# Questions at the interface of a minibinder and a winged helix protein

The target is a winged helix-turn-helix domain-containing protein from an unclassified Micromonospora.

Target sequence: MLSFGDVRLDETGRRAWIGNRLSAARLGWREFLVLRVLVQARGLPCTAERIWHAMPAAMRPPRTNQIGVIIHRLRARLGRELIVTGGGGWRVADAERPEPVRLSPPDAT

Starting binder: GLSFEERAKRQLYYIARELAGIPEEEAEELIERIFAKILRRVERVRRELGRPLSEEEKSDVADDVFDEGLEQFDELAERVRRRRARRR

Predicted structure:
Amino acid sequence: MLSFGDVRLDETGRRAWIGNRLSAARLGWREFLVLRVLVQARGLPCTAERIWHAMPAAMRPPRTNQIGVIIHRLRARLGRELIVTGGGGWRVADAERPEPVRLSPPDAT
Amino acid sequence: GLSFEERAKRQLYYIARELAGIPEEEAEELIERIFAKILRRVERVRRELGRPLSEEEKSDVADDVFDEGLEQFDELAERVRRRRARRR
Repeated sequence: MLSFGDVRLDETGRRAWIGNRLSAARLGWREFLVLRVLVQARGLPCTAERIWHAMPAAMRPPRTNQIGVIIHRLRARLGRELIVTGGGGWRVADAERPEPVRLSPPDAT
Repeated sequence: GLSFEERAKRQLYYIARELAGIPEEEAEELIERIFAKILRRVERVRRELGRPLSEEEKSDVADDVFDEGLEQFDELAERVRRRRARRR
């Protein structure tokens, strides 16, 4: 099981637990793989290019700009601004830091 | 490069074998069934749009079908495991 911040991942079931929620979110295949990259980065921002290259080749979308679509789907499924836009990419929020006031990102919201 | 069919089937093969653990001999049938669903959805969307789909649009359609089929993947894998256990 992988974890960072409020996220815990169960790779076997493609599930994510957020904070103290009693039930897990079951993720789509690409959603799980993208979230896993972000959790493994342990709060460092990941660009669309970095995420795309970290995915298994068979699972990559045709273009790197489609990573933003997957991030949008993750946000819709997981809620609470778990994924923060910044630094030219995305990261899992650090539970110990306040969220900054957000500007609209180009592709992710 | 690879055709849409080849790319989608490579993705289905990875999902079936590496992510869902379905044995190779059972994976081929599942791949063909899911790909047929993808083709039907692509054609439906093409008709609604009135133009051919881009590669990005086809990928989105395939991803939607993959997600809709998550439970079907799990059910098939479990039936295959039960069938093999009865034979042994």

However plausible they look, all structures and binding effects here are computed, not measured.

## The binder's first helix and its neighbours

True or false: mutating the binder's tyrosine 14 to valine and aspartate 74 to glutamine makes it bind less tightly than the starting design.

Prediction: True. The start remains the incumbent, the best design so far, on which each mutant is built. Neither design docks reliably, so contacts cannot explain the difference.

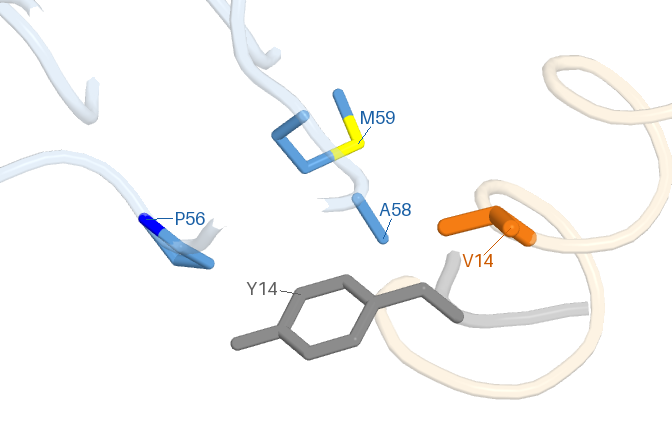
Binder tyrosine 14 to valine, old side chain gray and new orange, with target Pro56, Ala58 and Met59 in blue. Each close-up shows one of several predicted models, with close polar atoms joined by dashes; the text counts only contacts that most of the models share.

True or false: relative to the incumbent, tyrosine 14 to tryptophan with aspartate 74 to asparagine would favor binding.

Prediction: False; it would disfavor binding. A larger ring on helix 1 and a neutral amide on helix 3 still leave the binder's placement uncertain.

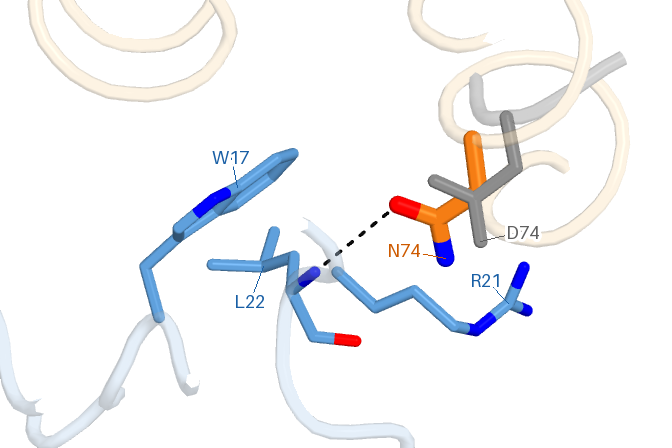
Aspartate 74 to asparagine, with the old binder laid onto the new pose and target Trp17, Arg21 and Leu22 shown.

How would you categorise glutamine 11 to arginine with valine 42 to isoleucine: affinity-enhancing, affinity-reducing or affinity-neutral?

Prediction: Affinity-reducing. Helix 1 gains a positive charge and helix 2 a little bulk, but there is no dependable complex to interpret.

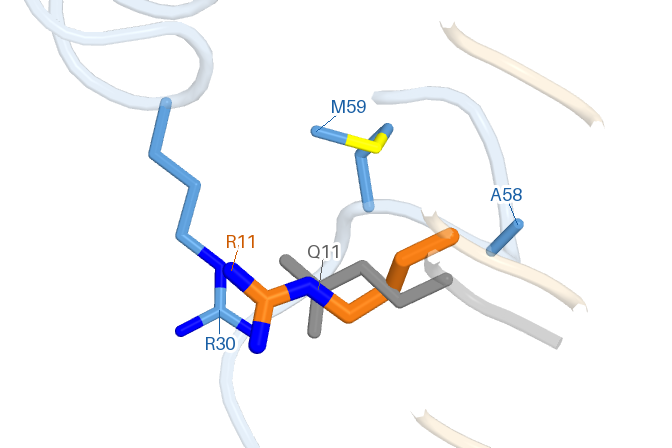
Glutamine 11 to arginine, with target Arg30, Ala58 and Met59.

Does the mutant with tyrosine 14 to histidine and arginine 17 to valine bind more tightly than the incumbent?

Prediction: No; binding is weaker. Both helix 1 side chains shrink, and with the docking still unsettled, the cause is unknown.

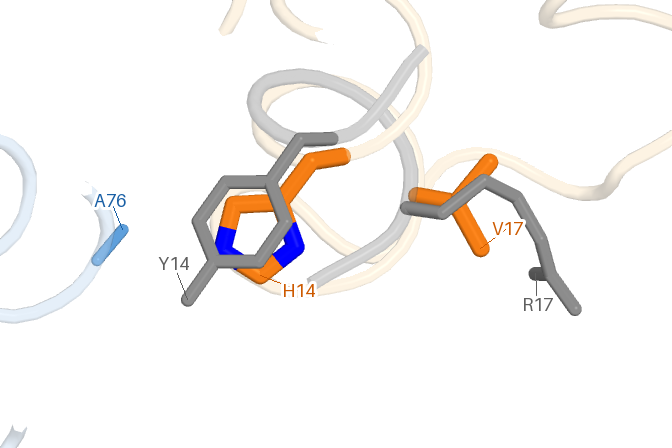
Tyrosine 14 to histidine and arginine 17 to valine, with the old binder laid onto the new pose and target Ala76 shown.

Should we expect arginine 10 to tryptophan to leave binding intact, or change it?

Prediction: Change it, greatly for the better. The binder now takes a well-defined position, with Trp10 of helix 1 resting against target Ala57 and Ala58. These small nonpolar residues probably suit a broad ring better than a flexible, charged arginine. The mutation comes alone, so it earns the credit, and this mutant becomes the incumbent.

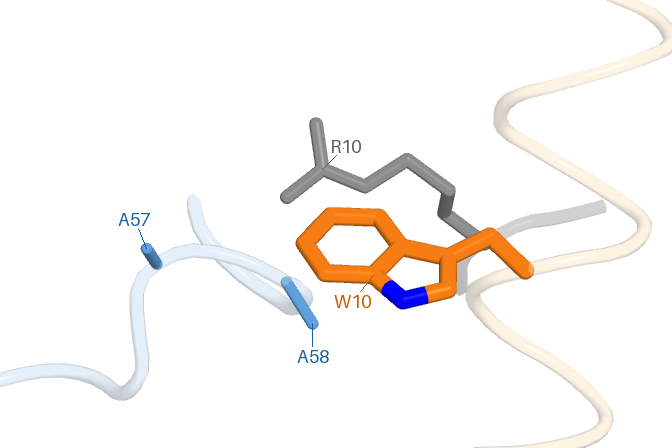
Arginine 10 to tryptophan, with target Ala57 and Ala58.

## Helix 3 and the target's arginines

Does lysine 58 to leucine with leucine 70 to glycine leave binding unchanged?

Prediction: No, binding goes up, and both mutations are carried forward. Binder position 58 makes no lasting target contact before or after. Leu70 lies against target Arg14 and Trp29, whereas Gly70 only grazes them and Arg26. Binder Gln11 also stops packing against target Met59. These thinner contacts do not explain the gain, and neither mutation can be credited alone.

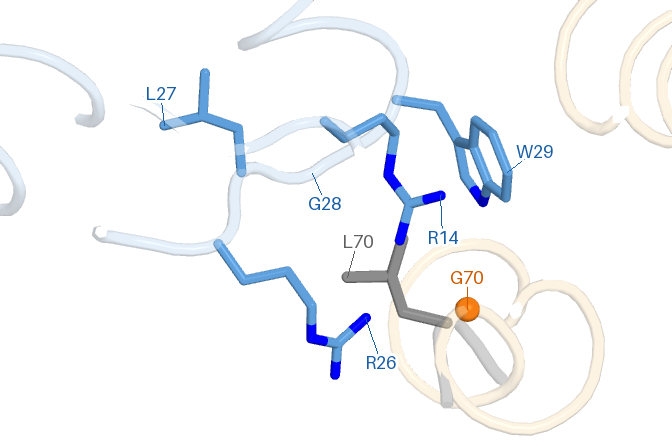
Leucine 70 to glycine, with target Arg14, Arg26 and Trp29.

True or false: the mutant with leucine 49 to lysine and aspartate 63 to methionine binds less tightly than the incumbent.

Prediction: True, far less tightly. Met63 still leans on target Arg30, but cannot make the salt bridge that Asp63 forms with target Arg73. That loss is a likely cause. Binder position 49 has no stable target contact in either form, though a charge there might unsettle the binder's own fold. Binder Asp67 also loses its proximity to the like-charged target Glu31, evidently too little to compensate.

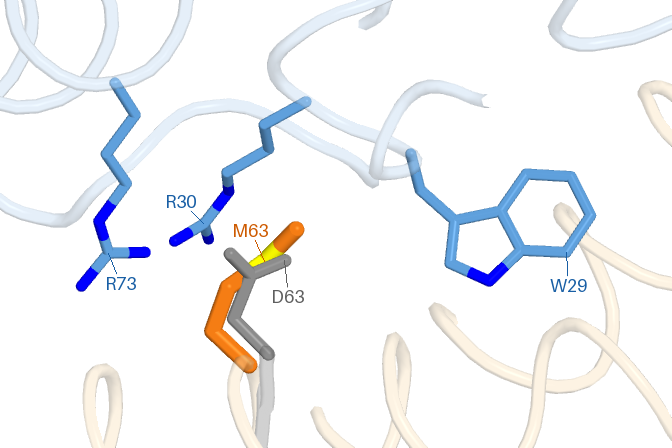
Aspartate 63 to methionine, with target Trp29, Arg30 and Arg73.

## Around target Trp29 and Met59

True or false: relative to the incumbent, isoleucine 15 to glutamate would favor binding.

Prediction: False; it would strongly disfavor binding. Ile15, on helix 1, nestles against target Trp29 and Met59, while the mutant no longer docks reliably. Burying a carboxylate against these nonpolar side chains would presumably cost its hydration with little in return.

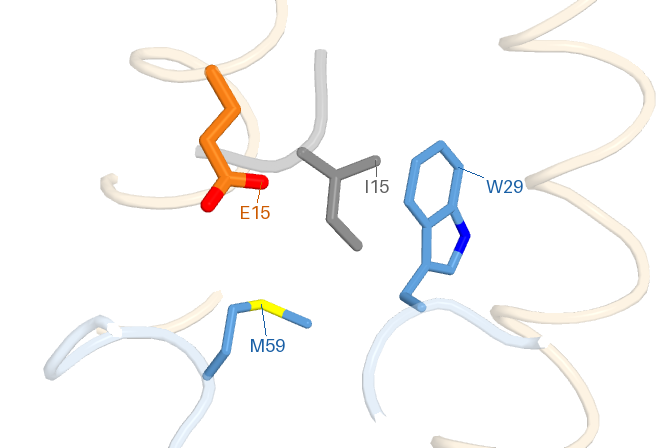
Isoleucine 15 to glutamate, laid onto the incumbent's pose, with target Trp29 and Met59.

Is isoleucine 15 to methionine with phenylalanine 73 to leucine affinity-enhancing, affinity-reducing or affinity-neutral?

Prediction: Sharply affinity-reducing. In the incumbent, Ile15 and helix 3's Phe73 both meet target Trp29; the mutant has no clear placement. Both replacements are hydrophobic, which suggests that shape matters too, although we cannot apportion the loss between them.

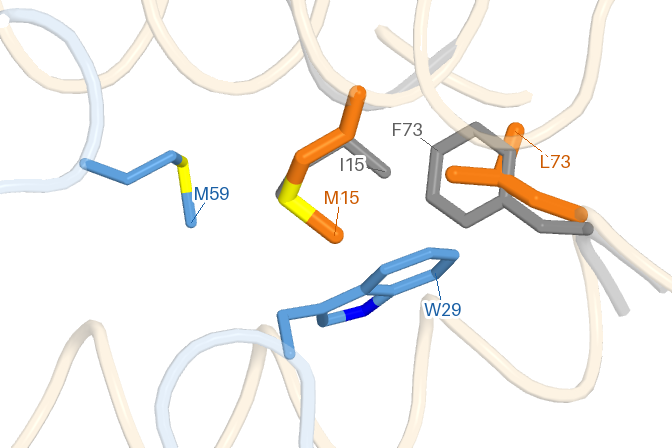
Isoleucine 15 to methionine and phenylalanine 73 to leucine, laid onto the incumbent's pose, with target Trp29 and Met59.

Does the mutant with isoleucine 15 to valine and aspartate 67 to glutamate bind more tightly than the incumbent?

Prediction: No; binding is much weaker, and the docking becomes uncertain. Binder Asp67 sits against target Gly28 and hydrogen-bonds to the backbone of target Trp29. Glutamate may be too long for that bond, valine may be too short to span target Trp29 and Met59, or both.

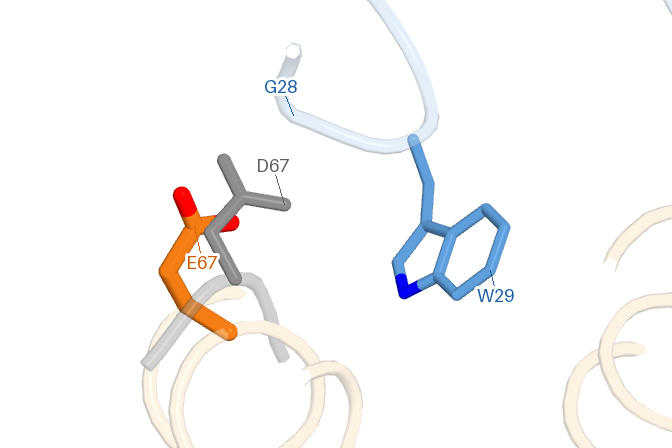
Aspartate 67 to glutamate, with target Gly28 and Trp29.

## The outer salt bridges and the patch around target Ala58

Should we expect glutamate 56 to aspartate with aspartate 74 to tyrosine to leave binding intact, or change it?

Prediction: Change it, much for the worse. Binder Glu56 lies against target Arg63 and Gln66, forming a salt bridge with the arginine, while Asp74 bridges to target Arg14 and Arg26. The mutant finds no dependable position. Shortening one acid and removing the other plausibly loosens both ends of helix 3's contact with the target.

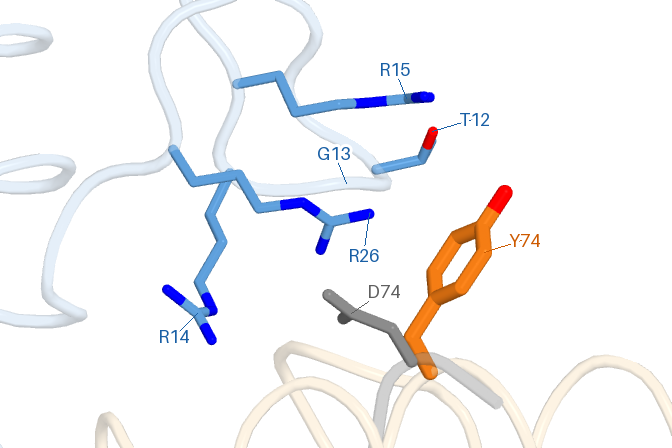
Aspartate 74 to tyrosine, with target Arg14, Arg15 and Arg26.

Does tryptophan 10 to tyrosine with arginine 81 to proline leave binding unchanged?

Prediction: No, binding drops steeply. Trp10 covers target Ala57 and Ala58, but the smaller Tyr10 merely brushes Ala58. Binder position 81 has no consistent target contact either way, yet proline could disrupt helix 3, so the ring may not be the whole explanation.

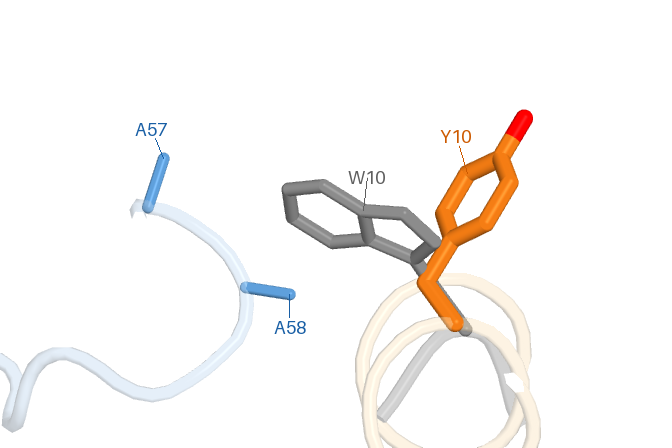
Tryptophan 10 to tyrosine, with target Ala57 and Ala58.

True or false: the mutant with tyrosine 14 to glutamine and glutamate 56 to glycine binds less tightly than the incumbent.

Prediction: True, by a wide margin, and its placement is unresolved. Glutamine removes the ring that covers target Pro56, Ala58 and Met59. Glycine removes the acid paired with target Arg63 and tends to loosen helices. Either could account for the loss.

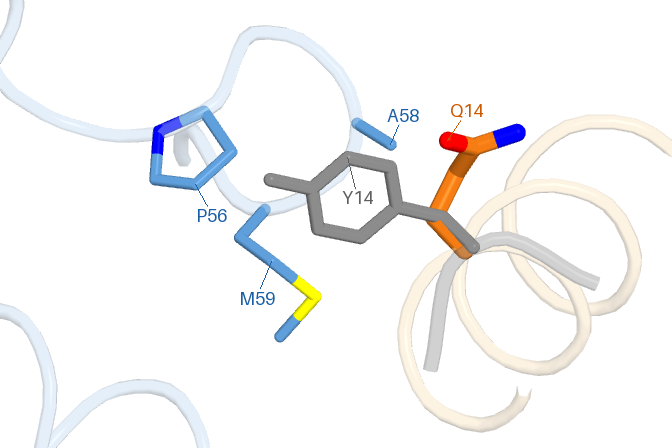
Tyrosine 14 to glutamine, with target Pro56, Ala58 and Met59.

True or false: relative to the incumbent, glutamine 11 to lysine would favor binding.

Prediction: False; it would heavily disfavor binding. Binder Gln11 hydrogen-bonds to the backbone of target Ala58, and with lysine no reliable complex emerges. Lysine may miss the amide's geometry, and its positive charge may be unwelcome on this arginine-rich target.

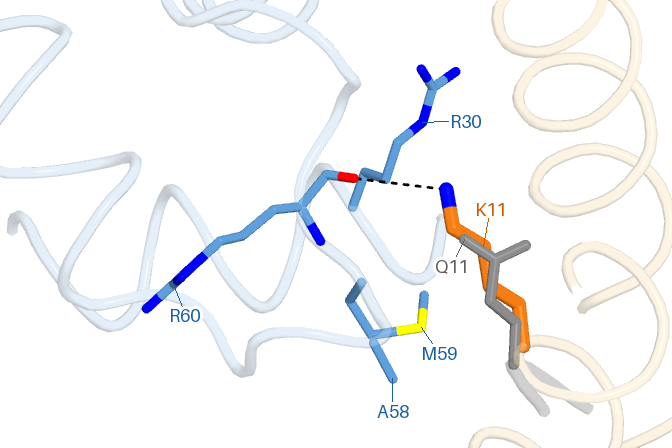
Glutamine 11 to lysine, with target Arg30, Ala58, Met59 and Arg60.

## Beside target Trp29 and Arg30

How would you categorise alanine 20 to valine: affinity-enhancing, affinity-reducing or affinity-neutral?

Prediction: Roughly affinity-neutral, so the incumbent stays. Ala20, on helix 1, only skims target Trp29, while valine makes fuller contact. Binder Asp63 also gains a salt bridge with target Arg30. These added contacts bring no clear benefit.

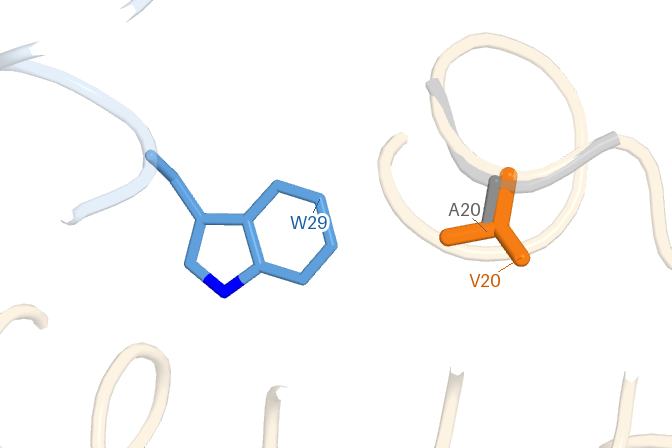
Alanine 20 to valine, with target Trp29.

Does the mutant with alanine 20 to serine and serine 59 to aspartate bind more tightly than the incumbent?

Prediction: Yes, and both mutations are kept. Like alanine, Ser20 hardly reaches target Trp29. On helix 3, Asp59 replaces serine's hydrogen bond to target Arg30 with a salt bridge and stays against target Pro62. Elsewhere, binder Leu19 gains contact with target Met59, and binder Asp67 is no longer near target Glu31. The new charge pair is an appealing explanation, but no mutant isolates it.

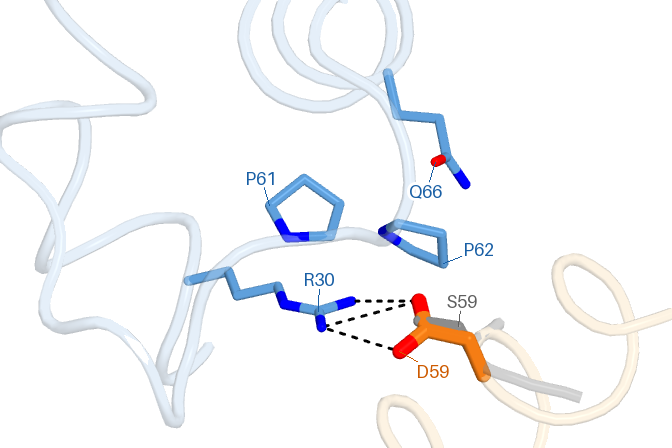
Serine 59 to aspartate, with target Arg30, Pro61, Pro62 and Gln66.

## The whole interface

The best design carries arginine 10 to tryptophan, alanine 20 to serine, lysine 58 to leucine, serine 59 to aspartate and leucine 70 to glycine. It is predicted to bind far better than the start, through a confidently modelled interface.

Final binder: GLSFEERAKWQLYYIARELSGIPEEEAEELIERIFAKILRRVERVRRELGRPLSEEELDDVADDVFDEGGEQFDELAERVRRRRARRR

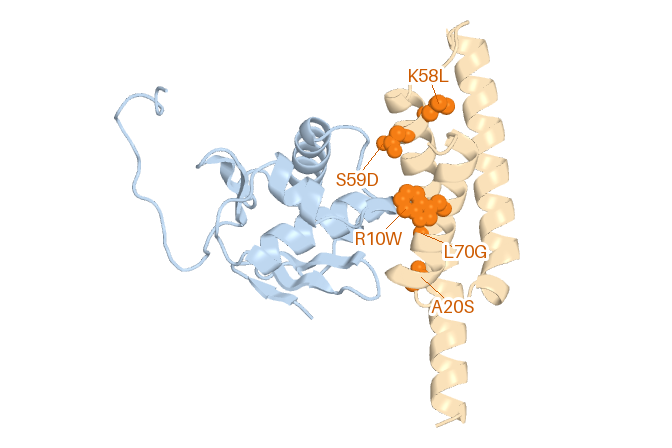
The final complex, target pale blue and binder pale orange, with side chains that differ from the start as orange spheres.

So what does this target want? On the binder's helix 1, the predictions favor well-fitted nonpolar side chains: tryptophan at 10 over target Ala57 and Ala58, tyrosine at 14 over target Pro56, Ala58 and Met59, and isoleucine at 15 against target Trp29 and Met59. Neutral Gln11 supplies a hydrogen bond to the target's backbone, while binder Leu19 and helix 3's Phe73 add packing around target Trp29.

On helix 3, they favor acids facing the target's arginines: Glu56 by Arg63, Asp59 with Arg30, Asp63 with Arg73, and Asp74 with Arg14 and Arg26. Binder Asp67 holds the backbone of target Trp29.

The predictions most directly disfavor arginine at binder position 10, lysine at 11 and glutamate at 15. On the less certain evidence of paired mutations, they also discourage shrinking the interface's aromatic side chains, reshaping Ile15, removing or resizing its acids, and putting proline in helix 3.